Q: The target is an NADPH-dependent FMN reductase from Gammaproteobacteria.

Target sequence: MKIQIVTICGSVRPGNYSNMALALAIDELKKDPKVEVTSIHLEDLDMPLPGLPAKKPEAIKAFQDSVSQATGVLLASPEYHGGISSPMKLAIDNLDFPSKLAGKPVSILGVAAGTIGAVKSSEQLRAICAHVGAVPLPLAVSIPHVHQVFDQNGHCQDPAMEALIRRSATSLLDYINNAVCPKLSLEAILREKESD

Starting minibinder: MKITQKVHSFEDLKDVVRQVKREYRDMELHVLSAGYKKGAPENYVDILLEDGDKGYVLHLLVKSDGSVEVSLRPVPLPPKHR

The predicted pose of the binder on its target:
């Protein structure tokens, strides 16, 4: 069974630390040949505020379709002002009603410059995901002192933190393999055409 | 319904689901949820059976010895018929 993972980075700056962390998780996901990864680049969507028309409706539709078809979703956000980034929240707001995240397992990565890490943003994102009907996984990875974890070229300098970031990917795949794939496979059995 | 086949692999579980499909072929069937991990102490499948305006949930519990416990209970149908 093919596994389709959508990744969303809440920072749109080139060279941002959320993308550096996400790149490690994506590398871990791609070790499985059944896994396809679609990375959403929020800067390309020109997302409207709720209630306003989209300037790029085809891009918004493609984003919604990617999430709708996903087996699981991996969200990476910096902690800004004690919460998730505004692009991350706006992306979720643009996933339609009912949300295209409904029913999707979600793994969460948070990055922060400070000592406490992205604890507040990670808990906020978990609550948002649960509210829209997603299945946020128990493991949420919070990366404190992110400027010390990654060098300016995006290379991870902390093997323990790298292992934890990669665990966000493997925990998502574990849930998909143990709960999502069995359901889909057995549903396909029910849909098989019977021969005489 | 009685299931005597032992389930020691996901392929065995597929065969059990094929038996369920045949047993309830006059109904509309949907998988509500499933959990399967090789070596887990318990695995399961929940199947919604729709017979006109009547609904049932068929629960298949796969035990560690491979035996399958079957239970069936009535449930209200989803509200989009209203």
């Amino acid at each position: 069974m093919k596994i389709q993972i959508v990744t969303i980075c809440g920072s749109v700056r080139p060279g941002n630390y959320s993308n550096m962390a996400l790149a490690l998780a994506i590398d871990e996901l791609k070790k499985d040949p059944k896994v396809e990864v679609t990375s959403i680049h929020l800067e390309d969507l020109d997302m409207p505020l709720p209630g306003l028309p989209a300037k790029k409706p085809e891009a918004i539709k493609a984003f919604q379709d990617s999430v709708s078809q996903a087996t699981g979703v991996l969200l990476a956000s910096p902690e800004y002002h004690g919460g998730i980034s505004s692009p991350m929240k706006l992306a979720i707001d643009n996933l339609d009603f009912p949300s295209k995240l409904a029913g999707k397992p979600v793994s969460i990565l948070g990055v922060a410059a400070g000592t406490i890490g992205a604890v507040k943003s990670s808990e906020q994102l978990r609550a948002i995901c649960a509210h829209v009907g997603a299945v946020p996984l128990p493991l949420a990875v919070s990366i404190p002192h992110v400027h010390q974890v990654f060098d300016q070229n995006g290379h991870c300098q902390d093997p323990a933190m790298e292992a934890l970031i990669r665990r966000s990917a493997t925990s998502l795949l574990d849930y998909i393999n143990n709960a999502v794939c069995p359901k889909l496979s057995l549903e396909a059995i029910l849909r098989e055409k019977e021969s005489d | 319904m009685k299931i005597t086949q032992k389930v020691h692999s996901f392929e065995d579980l597929k065969d059990v689901v094929r038996q369920v499909k045949r047993e309830y072929r006059d109904m509309e069937l949907h998988v509500l949820s499933a959990g399967y991990k090789k070596g887990a102490p318990e695995n399961y499948v929940d199947i919604l059976l729709e017979d006109g305006d009547k609904g049932y949930v068929l629960h298949l519990l796969v035990k560690s010895d491979g035996s399958v416990e079957v239970s069936l209970r009535p449930v209200p149908l989803p509200p989009k018929h209203r």

A: Every structure and outcome here is a prediction, with no measured affinity behind it.

Q: What happens when the binder has tryptophan in place of Phe10 and serine in place of Arg18 in its first helix, isoleucine in place of Leu32 in its first strand, and asparagine in place of loop residue Tyr36?

A: The design ranks far worse, with no reliable binding pose. Originally, Phe10 rests against the target's Pro182, Ser185 and Leu186, Arg18 forms a salt bridge with target Glu192, and Tyr36 contacts target Asn178 and Pro182. No single change can be blamed.

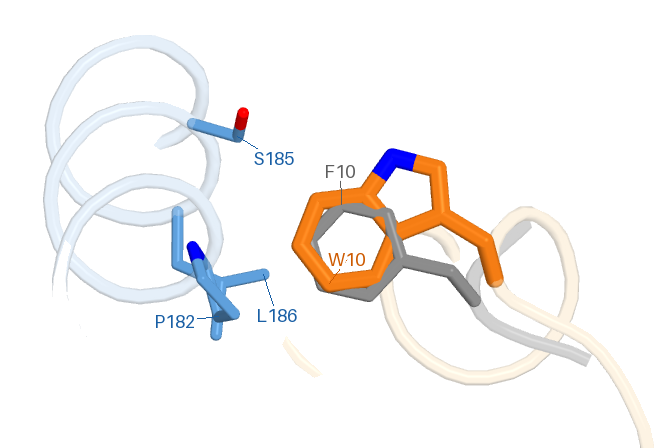
Tryptophan in place of Phe10, overlaid on the earlier pose near Pro182, Ser185 and Leu186, with the old side chain gray, the new orange and target residues blue. These views use one predicted model apiece and draw its polar contacts as dashes; some don't hold up in repeat predictions, and the text doesn't count them.

Q: And asparagine in place of Val31, in the first strand?

A: Predicted binding is much weaker. Valine nestles among the target's Lys183, Leu186, Glu187 and Leu190, with a backbone hydrogen bond to Glu187. Asparagine only rests against Glu187, and binder Leu13 and Val17 lose contacts too. A polar amide probably suits this greasy patch poorly.

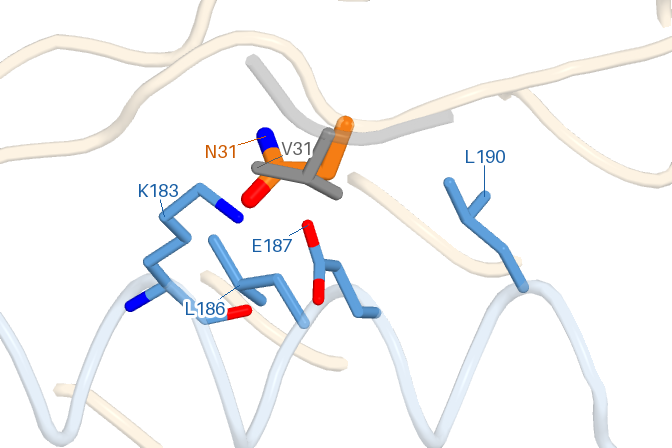
Asparagine in place of Val31, with target Lys183, Leu186, Glu187 and Leu190.

Q: What about glutamate in place of Phe10, glutamine in place of both Arg18 and Lys21 along the helix, and isoleucine in place of loop residue Lys37?

A: The calculation strongly disfavors this design and finds no dependable pose. Lys21 originally hydrogen-bonds to the target backbone at Ile189, Leu190 and Glu192, while Lys37 leans on target Asn178. Losing those interactions or putting a charge in Phe10's nonpolar site could each hurt.

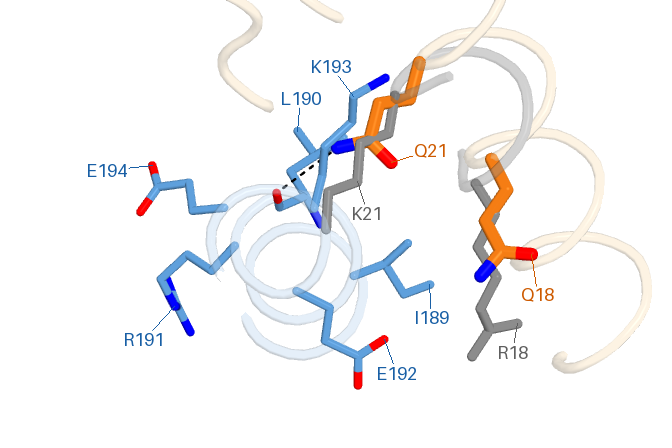
Glutamine in place of Arg18 and Lys21, near target Ile189, Leu190 and Glu192.

Q: Leucine in place of Arg18, alone?

A: The ranking hardly moves. Leucine keeps the contact with target Ile189 but gives up the salt bridge to Glu192, which seems dispensable here. The starting design stays.

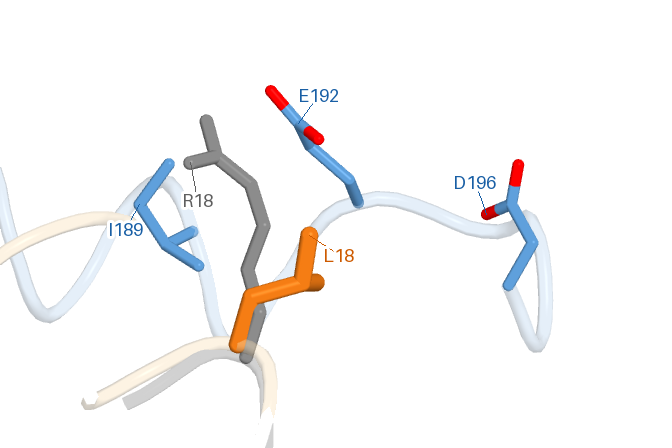
Leucine in place of Arg18, with target Ile189 and Glu192.

Q: How does isoleucine in place of Ala34, in the first strand, fare?

A: It is computed to be highly unfavorable. Alanine fits against the target's Pro182 and Lys183. Isoleucine also reaches Leu186, but binder Leu13 loses Leu186, Val31 loses Leu190, and Tyr36 loses its backbone hydrogen bond to Asn178. The extra bulk may wedge the surfaces apart.

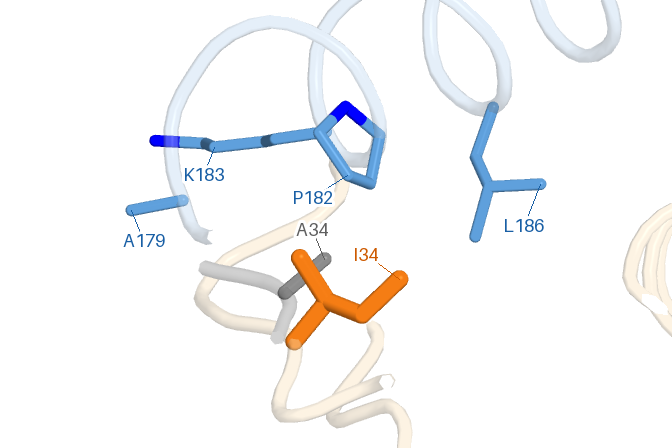
Isoleucine in place of Ala34, with target Pro182, Lys183 and Leu186.

Q: And asparagine in place of Val17, in the helix?

A: Predicted binding is stronger, making this the best design so far. Valine touches the target's Leu186, Ile189 and Leu190. Asparagine keeps only Leu186 but hydrogen-bonds to its backbone, which may outweigh the lost packing and the loss of binder Lys21's bond to Ile189.

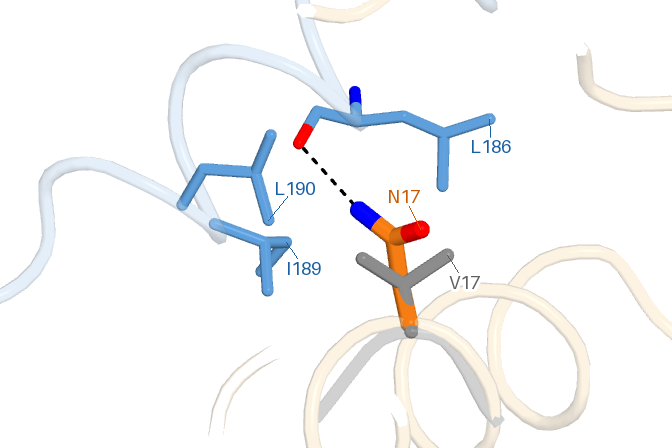
Asparagine in place of Val17, with target Leu186, Ile189 and Leu190.

Q: Building on that, what does lysine in place of Arg18 do?

A: It ranks far worse, and no trustworthy pose emerges. Arginine's contacts with target Ile189 and Glu192 don't explain this: lysine keeps the charge, and leucine is tolerated, although alongside Val17.

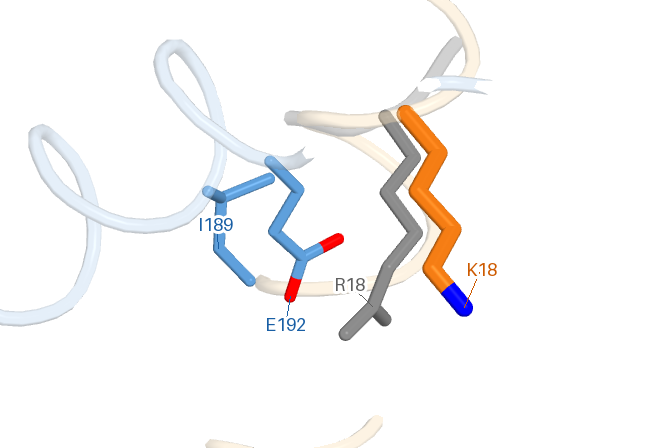
Lysine in place of Arg18, overlaid on the earlier pose near target Ile189 and Glu192.

Q: Tyrosine in place of Gly35, in the first strand?

A: The calculation heavily disfavors it, leaving the pose uncertain. Glycine only grazes target Asn178, so its contacts offer no explanation.

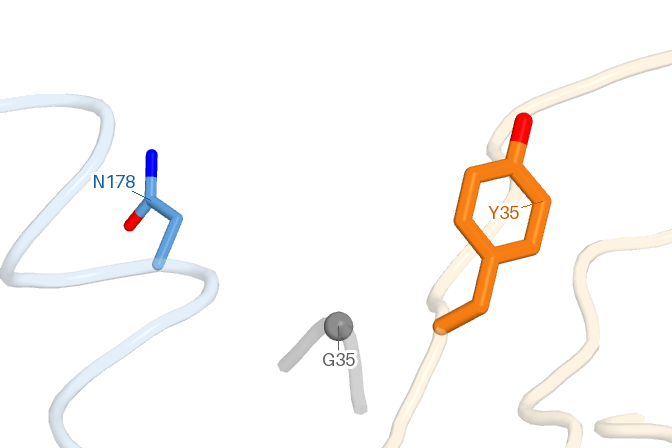
Tyrosine in place of Gly35, overlaid on the earlier pose near target Asn178.

Q: What about serine in place of Asn17?

A: Predicted binding is about level, so Asn17 stays. Serine lacks the hydrogen bond to target Leu186 and just brushes Leu186, Ile189 and Leu190. That bond is apparently not essential.

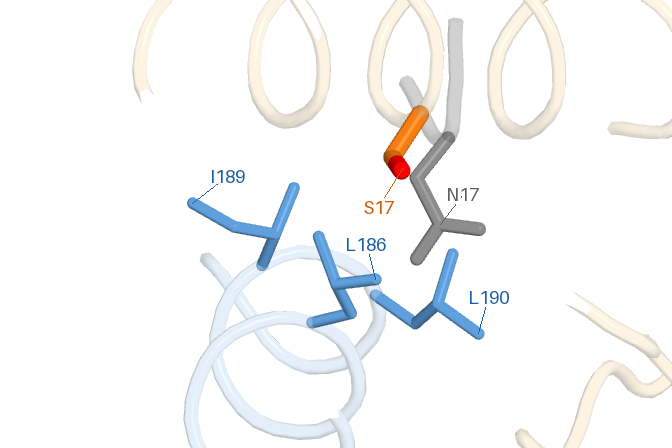
Serine in place of Asn17, with target Leu186, Ile189 and Leu190.

Q: Suppose we combine valine in place of Asn17, tyrosine in place of Gly35 and, in loops, tyrosine in place of His8 and glycine in place of Glu42?

A: This ranks better and becomes the best design so far, carrying all four forward. Val17 trades the hydrogen bond for renewed packing on the target's Leu186, Ile189 and Leu190, binder Lys21 regains its bond to Ile189, and Tyr35 lies against target Asn178. Positions 8 and 42 have no lasting target contact before or after. Since Tyr35 alone is disfavored and Val17 ranks below asparagine in the starting design, context seems to matter, and no one change earns the credit.

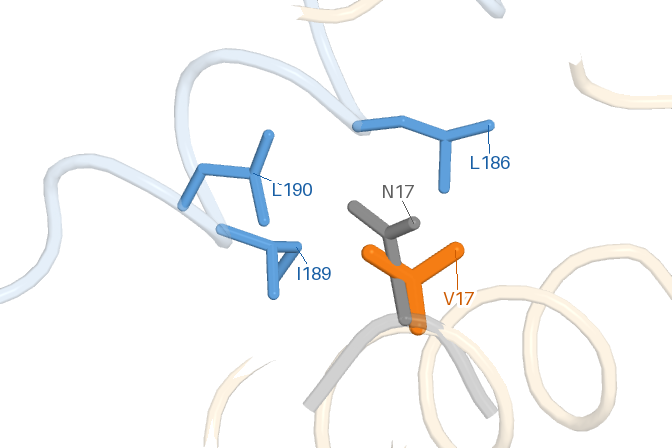
Valine in place of Asn17, with target Leu186, Ile189 and Leu190.

Q: And asparagine in place of Asp46, in the second strand?

A: The calculation is essentially indifferent, and Asp46 stays. Neither residue steadily touches the target, so removing the charge probably matters little.

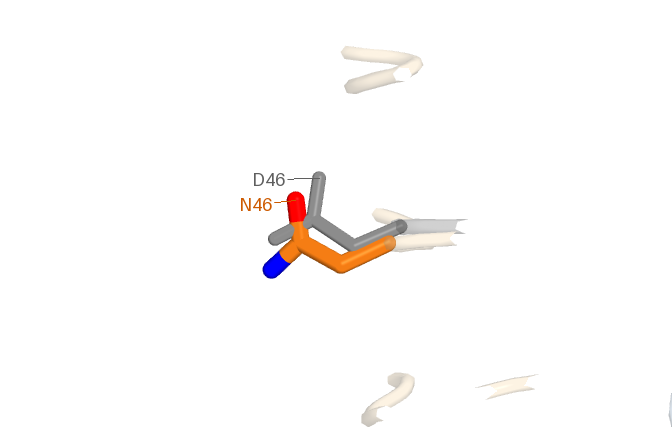
Asparagine in place of Asp46, with no target residue close enough to draw.

Q: What about alanine in place of Val17 plus, in the first strand, arginine in place of Leu29, asparagine in place of His30 and phenylalanine in place of Tyr35?

A: The design ranks about the same and is not kept. Ala17 loses most of valine's packing. Arg29 still lies on target Leu190, but hydrogen-bonds to that residue's backbone, whereas Leu29 bonds to Arg191. Asn30 adds a bond to Arg191, and Phe35 keeps the Asn178 contact. Binder Val20 and Ile47 gain contact with Leu190, while Arg18 loses its salt bridge and Lys21 its bonds to Ile189 and Leu190. Gains and losses may cancel.

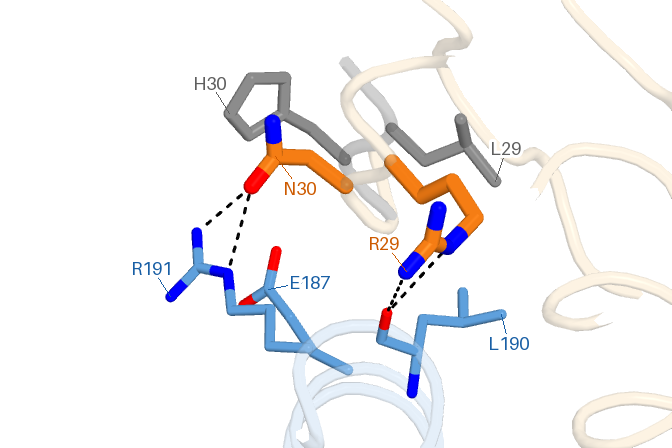
Arginine in place of Leu29 and asparagine in place of His30, with target Glu187, Leu190 and Arg191.

Q: Lysine in place of loop residue Pro76?

A: Predicted binding barely shifts, plausibly because neither residue holds a contact with the target. Proline stays.

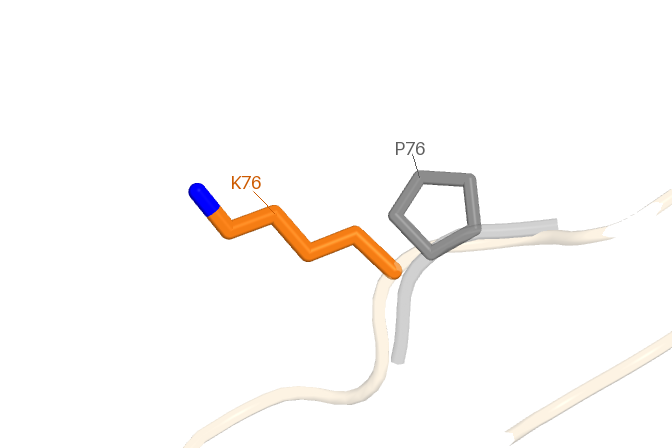
Lysine in place of Pro76, with no target residue near enough to show.

Q: How about isoleucine in place of Phe10 and tyrosine in place of Lys14 in the helix, phenylalanine in place of loop residue Tyr36, and glycine in place of Val45 in the second strand?

A: Together they are computed to be very unfavorable. Tyr14 extends lysine's contact with target Ile189 to Ser185 and Leu186, but Ile10 and Gly45 lose their hold on the target, including Leu186. Phe36 shifts to Leu186, giving up Pro182 and the bond to Asn178, and binder Val17 loses Ile189. The nonpolar cluster seems disrupted, though the changes cannot be judged separately.

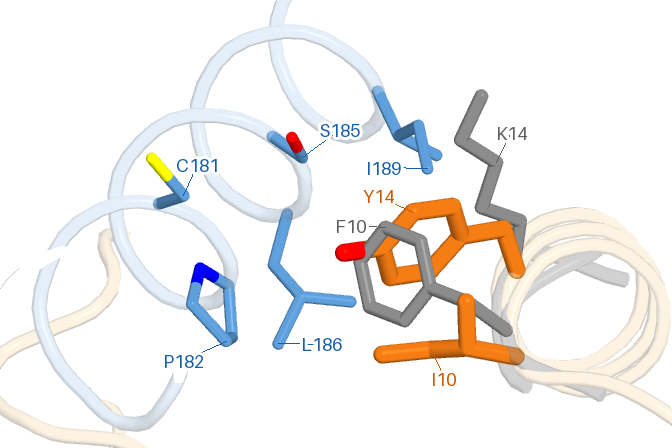
Tyrosine in place of Lys14 and isoleucine in place of Phe10, near target Pro182, Ser185, Leu186 and Ile189.

Q: And alanine in place of Val17, by itself?

A: The ranking is much the same, so valine stays. Alanine only skims the target's Leu186, Ile189 and Leu190, suggesting that close packing here is optional.

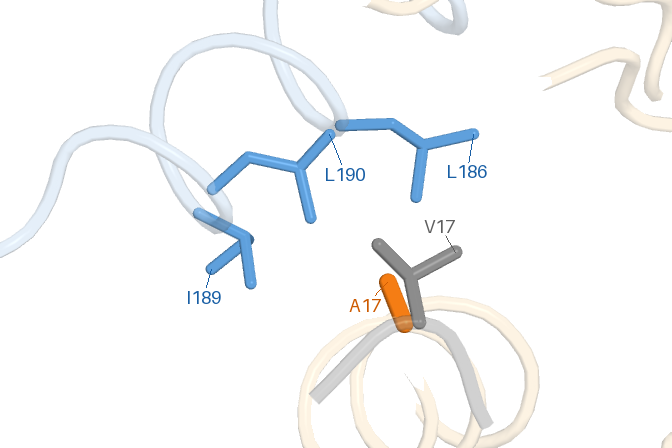
Alanine in place of Val17, with target Leu186, Ile189 and Leu190.

Q: Which design is best overall?

A: The one with tyrosine in place of His8 and Gly35 and glycine in place of Glu42, which ranks better than the start and has a confidently predicted interface.

Its sequence: MKITQKVYSFEDLKDVVRQVKREYRDMELHVLSAYYKKGAPGNYVDILLEDGDKGYVLHLLVKSDGSVEVSLRPVPLPPKHR

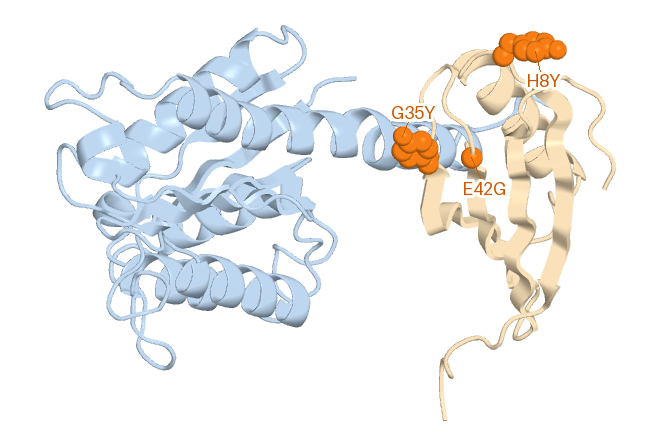
The final complex, with the target pale blue, the binder pale orange and side chains differing from the start as orange spheres.

Q: What does this target want from a binder?

A: The predictions favor nonpolar cover for the target's helical Pro182, Leu186, Ile189 and Leu190, supplied largely by binder Phe10, Leu13, Leu29, Val31 and Val45. Hydrogen bonds flank that patch, from the backbone of binder Tyr36 to target Asn178 and from Lys21 to the target backbone around Leu190. Binder Lys21 and Arg18 also form salt bridges with target Glu194 and Glu192, respectively.

The clearest preferences are a nonpolar side chain at binder position 31 and a small one at 34. Position 17 accepts compact residues, polar or not, while position 18 tolerates leucine in the starting design. The calculation disfavors asparagine at 31, isoleucine at 34, lysine at 18 alongside Asn17, and every combination tried that replaces Phe10. Tyr35 is favored only together with its companion changes.